The target was a 2Fe-2S iron-sulfur cluster-binding protein from Mycobacterium sp.

Target sequence: MSRTVSVEPAGVVIELEPGENLLRAAQRCGYRWPTVCNGNAECGVCVAQVVSGFENCSEIASLERERIVALNKPVDGKARLACQLQIKGPITVHRRGVRLRAAADVDQTDA

Starting minibinder: SPVEDMVNVFRAIRGNMSMQVKVFDFVIEEFRRRDIMIILRNLKRLGFSLKRLKKAFMKDAKESHKRRGKRIFDKVIKEN

All structures and binding effects here were computed, so take them as predictions, not measurements.

The first round put Ala12Ser/Ser64Lys into the binder. Ala12 had rested against target Ala70, while Ser64 lay outside the interface. The pair ranked better and became the template, the design on which new substitutions were made. Ser12 hydrogen-bonded to target Arg67, a likely benefit of adding a small hydroxyl.

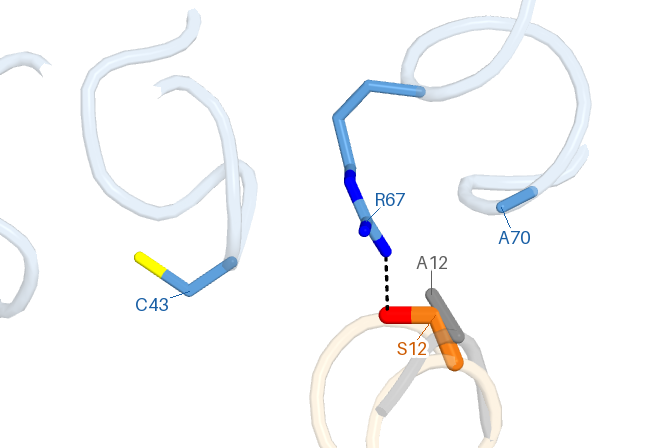
Ala12Ser beside target Arg67 and Ala70, with the old side chain gray, the new one orange and target residues blue. Dashes in these pictures mark polar contacts in a single prediction; the description keeps to bonds found in a majority of the models.

Round two tried Val9Tyr/Phe26Tyr/Glu29Ser. Val9 had nestled among target Cys43, Val45 and Leu71, Phe26 had covered Pro34, Val36 and Val45, and Glu29 had grazed Arg32 and Arg99. The calculation strongly disfavored the set. The binder could not be placed reliably, leaving no contacts to explain why.

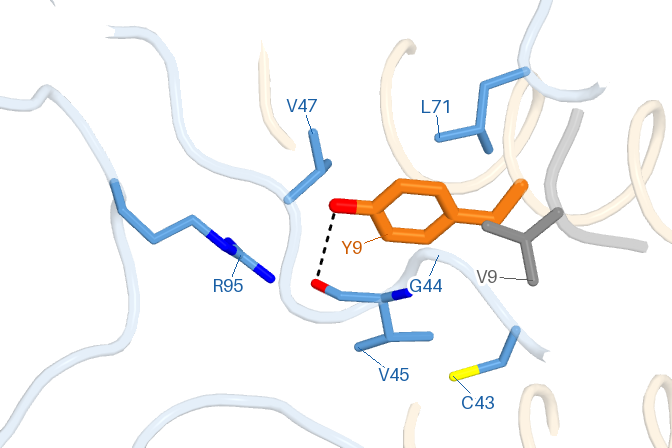
Val9Tyr among target Cys43, Val45 and Leu71.

Next came Asp5Phe/Glu29Tyr/Lys64Arg. Only Asp5 had held a firm contact, a salt bridge to target Lys73. The ranking hardly moved, and the template stayed. Phe5 met target Val45, Val47 and Lys73, Tyr29 hydrogen-bonded to Asp105, and Arg64 paired with Asp107. Losing the Lys73 bridge and binder Asn8's hydrogen bond to target Leu71 may have offset these gains.

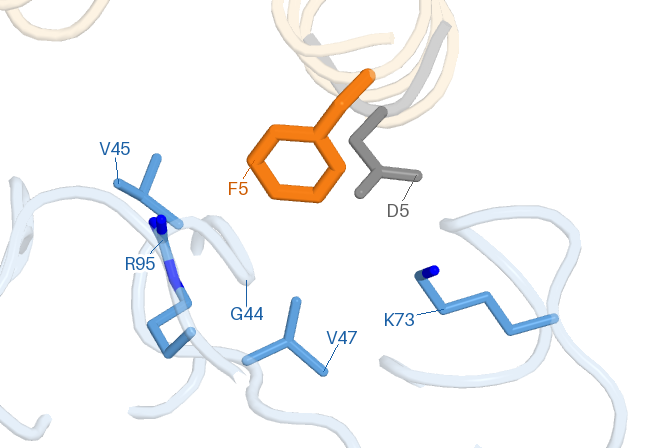
Asp5Phe near target Val45, Val47 and Lys73.

In round four, Phe26Tyr/Glu30Asp altered the ring lying over target Pro34, Val36 and Val45 and the acid bridging Arg32 and Arg99. This was computed to be favorable and was carried forward. Tyr26 kept Pro34 and Val45 and hydrogen-bonded to target Arg95, while Asp30 held Arg32 and binder Glu29 took up Arg99. The hydroxyl and shorter acid may both have suited this arginine-rich surface.

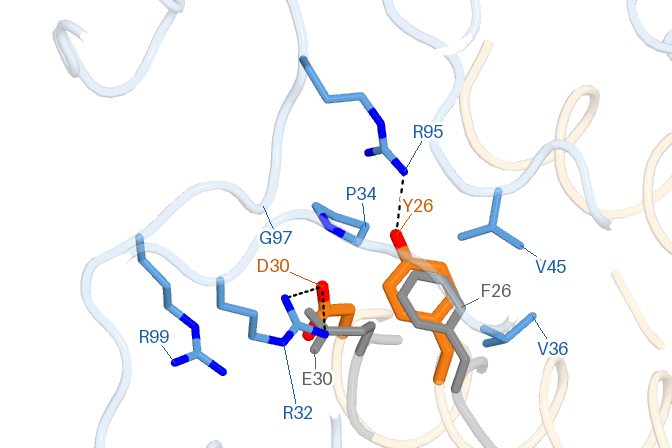
Phe26Tyr/Glu30Asp with target Arg32, Pro34, Arg95 and Arg99.

Pro2Asp/Ser49Asp/Ala61Gly changed three residues that had no lasting partner on the target. The design was predicted to bind more tightly and became the template. Asp2 formed a salt bridge with target Arg96, plausibly a useful charge pairing, although the two loop substitutions could also have contributed.

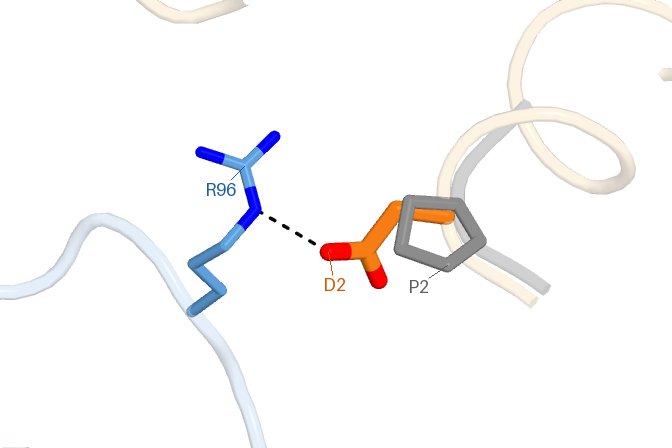
Pro2Asp beside target Arg96.

Round six was Arg11Lys/Glu29Leu. Arg11 had hydrogen-bonded to the backbone of target Ala70, and Glu29 had paired with Arg99. It ranked worse. Both interactions vanished, probably because lysine lacked arginine's reach and leucine offered no charge.

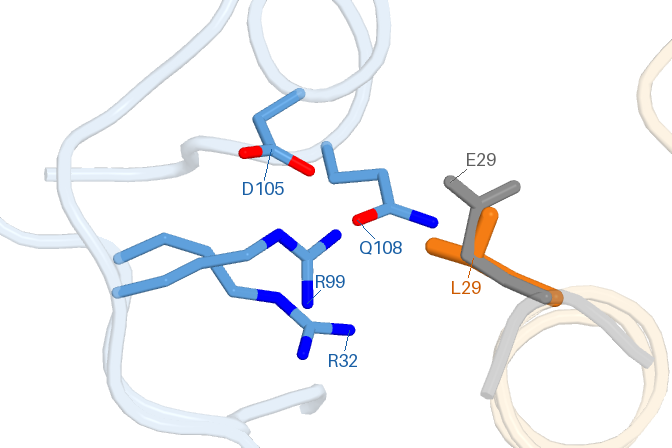
Glu29Leu near target Arg32, Arg99 and Asp105.

Ile13Asn/Lys62Leu replaced an isoleucine that had brushed target Glu42 and Cys43 and a lysine away from the interface. The result was computed to be about neutral and was not kept. Asn13 gained a hydrogen bond to the Cys43 backbone, which perhaps only repaid the cost of taking its amide out of water.

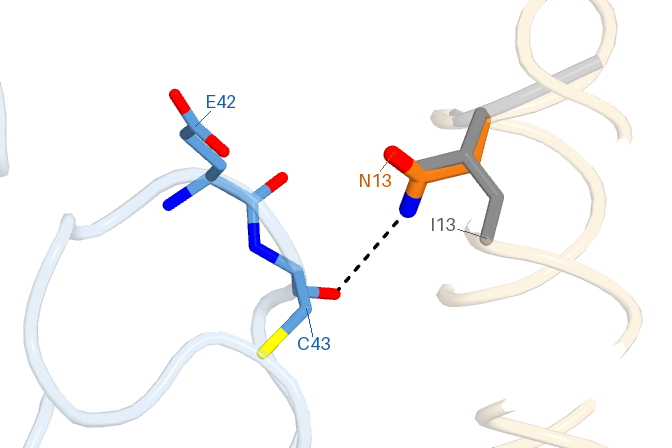
Ile13Asn beside target Glu42 and Cys43.

Round eight introduced Val9Trp/Met19Leu. Val9 had sat against target Cys43, Val45 and Leu71, and Met19 against Cys37 and Cys43. The pair ranked far worse. No dependable arrangement of the complex emerged, so crowding by tryptophan remained a guess.

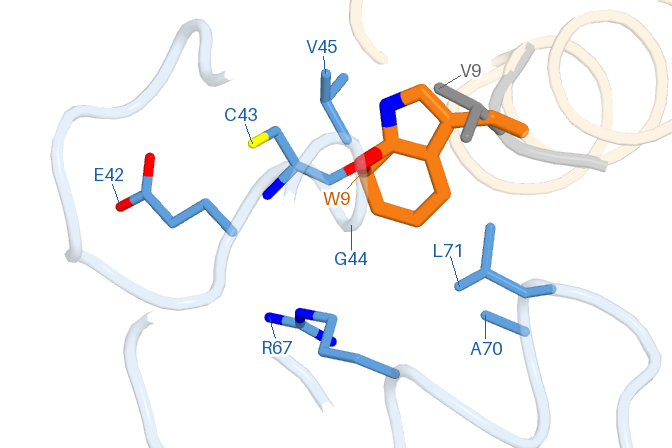
Val9Trp among target Cys43, Val45 and Leu71.

Asp2Glu/Asp5Asn/Asp30His changed three salt-bridging acids: Asp2 had held target Arg96, Asp5 Lys73, and Asp30 by now both Arg32 and Arg99. Predicted binding was much weaker. Glu2 found target Arg95, but Asn5 scarcely reached Lys73, His30 kept only a hydrogen bond to Arg99, and binder Tyr26 lost its bond to Arg95. Removing negative charge opposite a basic surface was the likely cost.

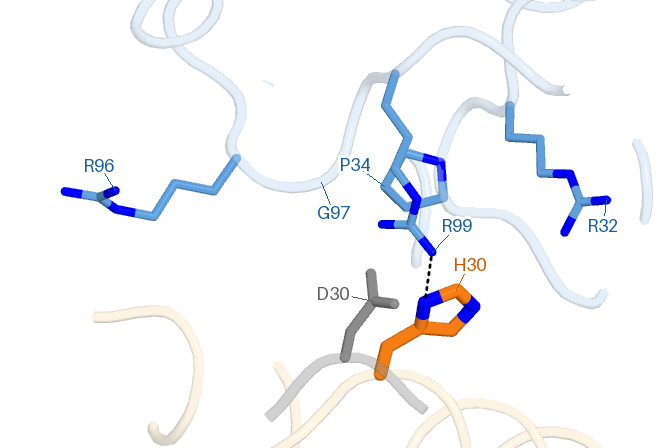
Asp30His with target Arg32, Arg96 and Arg99.

Round ten, Asp30Met/Lys64Asn, replaced the same partner of target Arg32 and Arg99, along with a lysine outside the interface. It was computed to be highly unfavorable. Met30 merely skimmed target Gly97 and Arg99. Since Asn64 made no contact either, the lost salt bridges offered the simplest explanation.

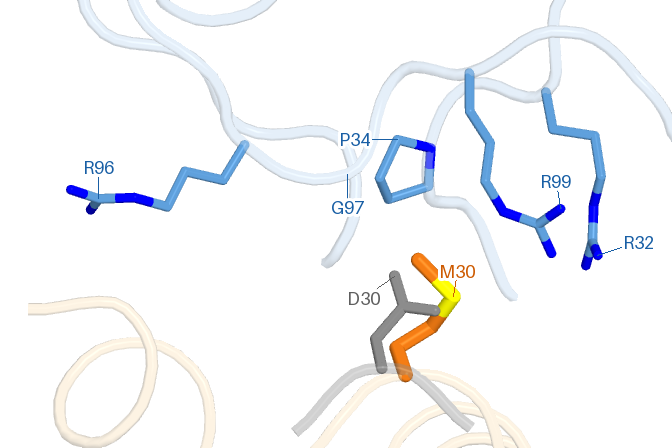
Asp30Met with target Arg32, Gly97 and Arg99.

Val9Leu/Asp30Asn followed, at the valine beside target Cys43, Val45 and Leu71 and the acid between Arg32 and Arg99. This ranked far below the template. Leu9 kept valine's partners and added target Gly44, whereas Asn30 lost both arginines. Asparagine resembles aspartate in shape, which pointed to charge, though the larger leucine may also have shifted the binder.

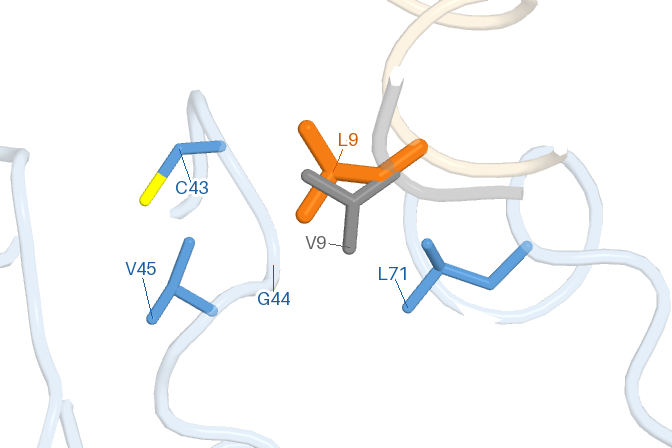
Val9Leu among target Cys43, Gly44, Val45 and Leu71.

Round twelve tried Ser18Lys/Tyr26Phe/Asp30Glu. Ser18 had stood clear of the target, Tyr26 had touched its Arg32, Pro34, Val45 and Arg95, and Asp30 had bridged Arg32 and Arg99. The calculation disfavored the change. Phe26 could not hydrogen-bond to Arg95, and Glu30 kept the bridges but lost a backbone hydrogen bond with target Arg96. The hydroxyl, the acid's length, or both seemed to matter.

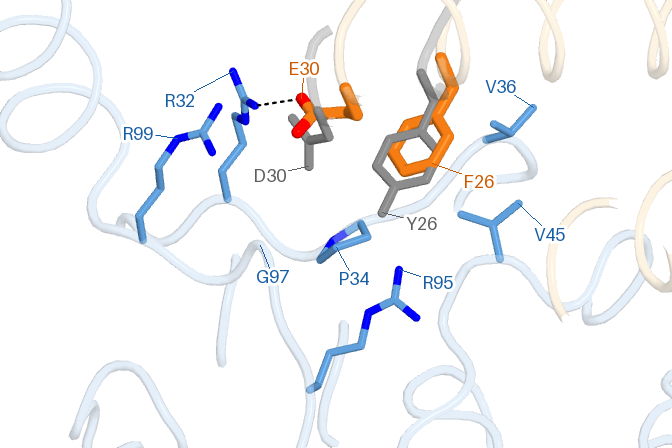
Tyr26Phe/Asp30Glu with target Arg32, Arg95 and Arg99.

With Arg11Leu/Met19Phe/Tyr26Leu, the contacts in play were Arg11's to target Ala70, Met19's to Cys37 and Cys43, and Tyr26's around Pro34 and Arg95. The variant was predicted to bind far more weakly. Leu11 let go of the target, Phe19 traded Cys43 for Glu42, and Leu26 retained only Pro34. Leucine's inability to replace either hydrogen bond probably contributed.

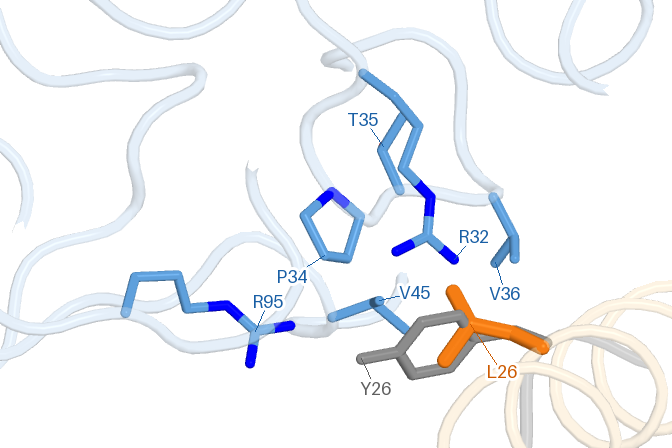
Tyr26Leu near target Pro34, Val45 and Arg95.

Round fourteen combined Val9Met/Ile13Lys/Asp30Ser. Val9 and Ile13 had lain by target Cys43, and Asp30 between Arg32 and Arg99. The combination was heavily disfavored. Met9 retained valine's neighbors and Lys13 hydrogen-bonded to the backbone of target Glu42, but Ser30 had no stable partner. Binder Arg11 and Ser12 also lost their hydrogen bonds, suggesting that the first helix sat less well.

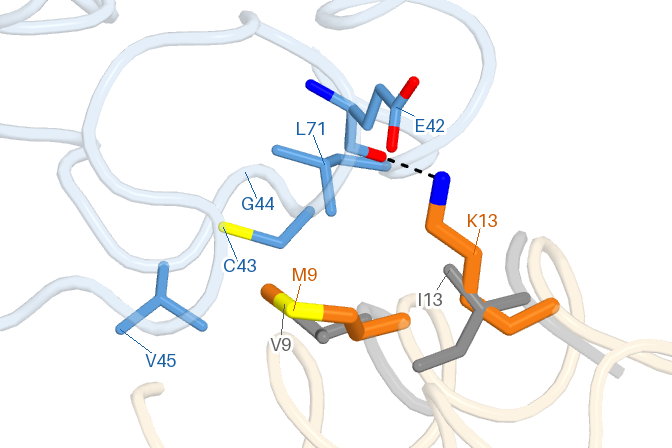
Val9Met/Ile13Lys with target Glu42, Cys43 and Val45.

Of the residues replaced in Ile13Thr/Phe24Met/Asp74Glu, only Ile13 had reached the target, lightly, at Glu42 and Cys43. The design ranked better and became the template. Thr13 remained just as peripheral, while binder Val9 exchanged target Leu71 for Gly44. These contacts did not explain the gain.

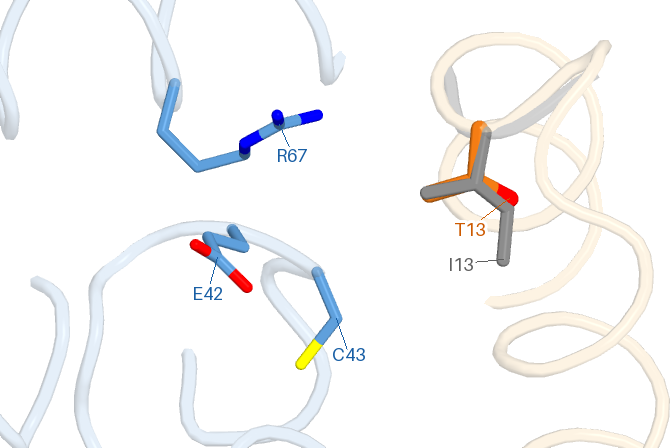
Ile13Thr near target Glu42, Cys43 and Arg67.

Round sixteen was Asn8Ala/Lys22Asn/Tyr26Trp. Asn8 had hydrogen-bonded to the backbone of target Leu71, Lys22 had leaned on Val36, and Tyr26 had bonded to Arg95. It ranked much worse. Ala8 and Asn22 kept their neighbors, but both hydrogen bonds disappeared, and Trp26's new one to the backbone of target Thr35 apparently did not compensate.

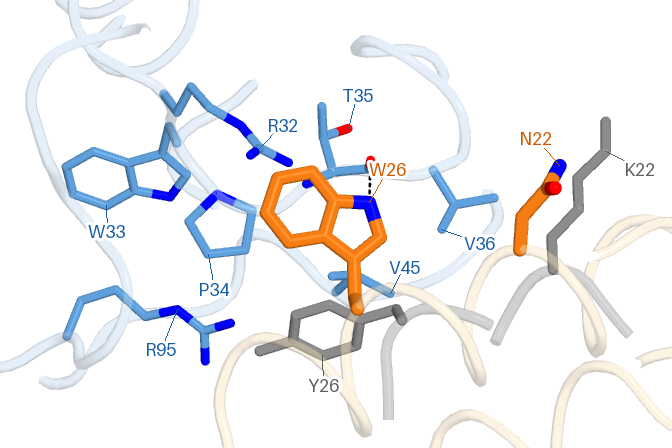
Lys22Asn/Tyr26Trp with target Thr35, Val36 and Arg95.

Met6Trp/Ser12Tyr replaced a methionine at the edge of target Val45 and the serine engaging Arg67 and Ala70. The effect was computed to be very unfavorable. The binder's position became uncertain, so no contacts could show whether either large ring was too bulky.

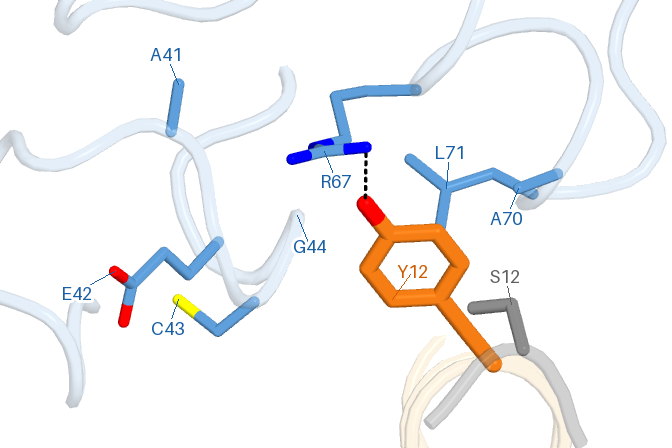
Ser12Tyr near target Cys43, Arg67 and Ala70.

Round eighteen tested Val9Leu/Ser12Glu. Val9 had fitted against target Cys43, Gly44 and Val45, and Ser12 against Arg67 and Ala70. Much weaker binding was predicted. Leu9 touched only Cys43, and Glu12 stayed by Ala70 without bonding to Arg67. With binder Asp30 unchanged, extra bulk at either position was a plausible cause.

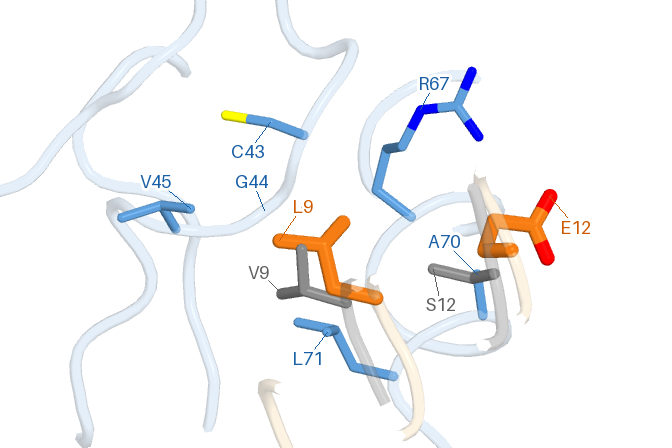
Val9Leu/Ser12Glu with target Cys43, Val45, Arg67 and Ala70.

The best design overall was the template from round fifteen, which ranked far better than the start and had a confidently predicted interface. It carried Pro2Asp/Ala12Ser/Ile13Thr/Phe24Met/Phe26Tyr/Glu30Asp/Ser49Asp/Ala61Gly/Ser64Lys/Asp74Glu.

Final sequence: SDVEDMVNVFRSTRGNMSMQVKVMDYVIEDFRRRDIMIILRNLKRLGFDLKRLKKAFMKDGKEKHKRRGKRIFEKVIKEN

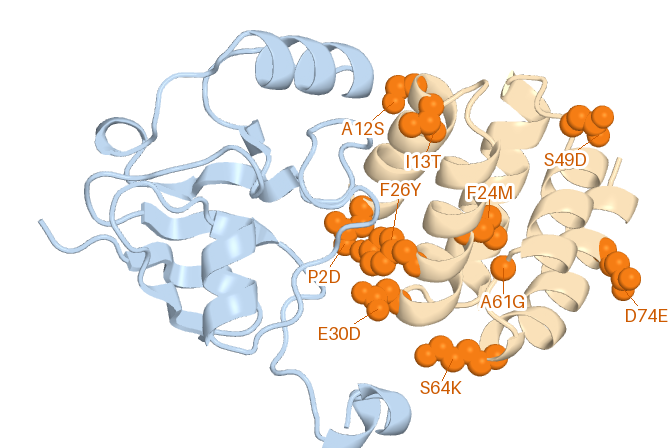
The final complex, with the target pale blue, the binder pale orange and side chains that differ from the start as orange spheres.

So what did this target want? The predictions favored two binder helices that met its basic residues with acids: Asp2 for target Arg96, Asp5 for Lys73, Glu29 for Arg99, and especially Asp30 for Arg32 and Arg99. They favored tyrosine at binder position 26, its ring against target Pro34 and Val45 and its hydroxyl toward Arg95. On the first helix they favored compact side chains, with Val9 against target Cys43 through Val45 and Ser12 bonding to Arg67. Binder Asn8 and Arg11 added hydrogen bonds to the target's backbone, while Met19 and Lys22 supplied packing.

The things to avoid were larger side chains at binder positions 9 and 12, replacements for Tyr26, and loss of the acid at 30. Every round with such a change ranked worse, although each involved several substitutions, so these preferences rested on recurring patterns rather than isolated tests.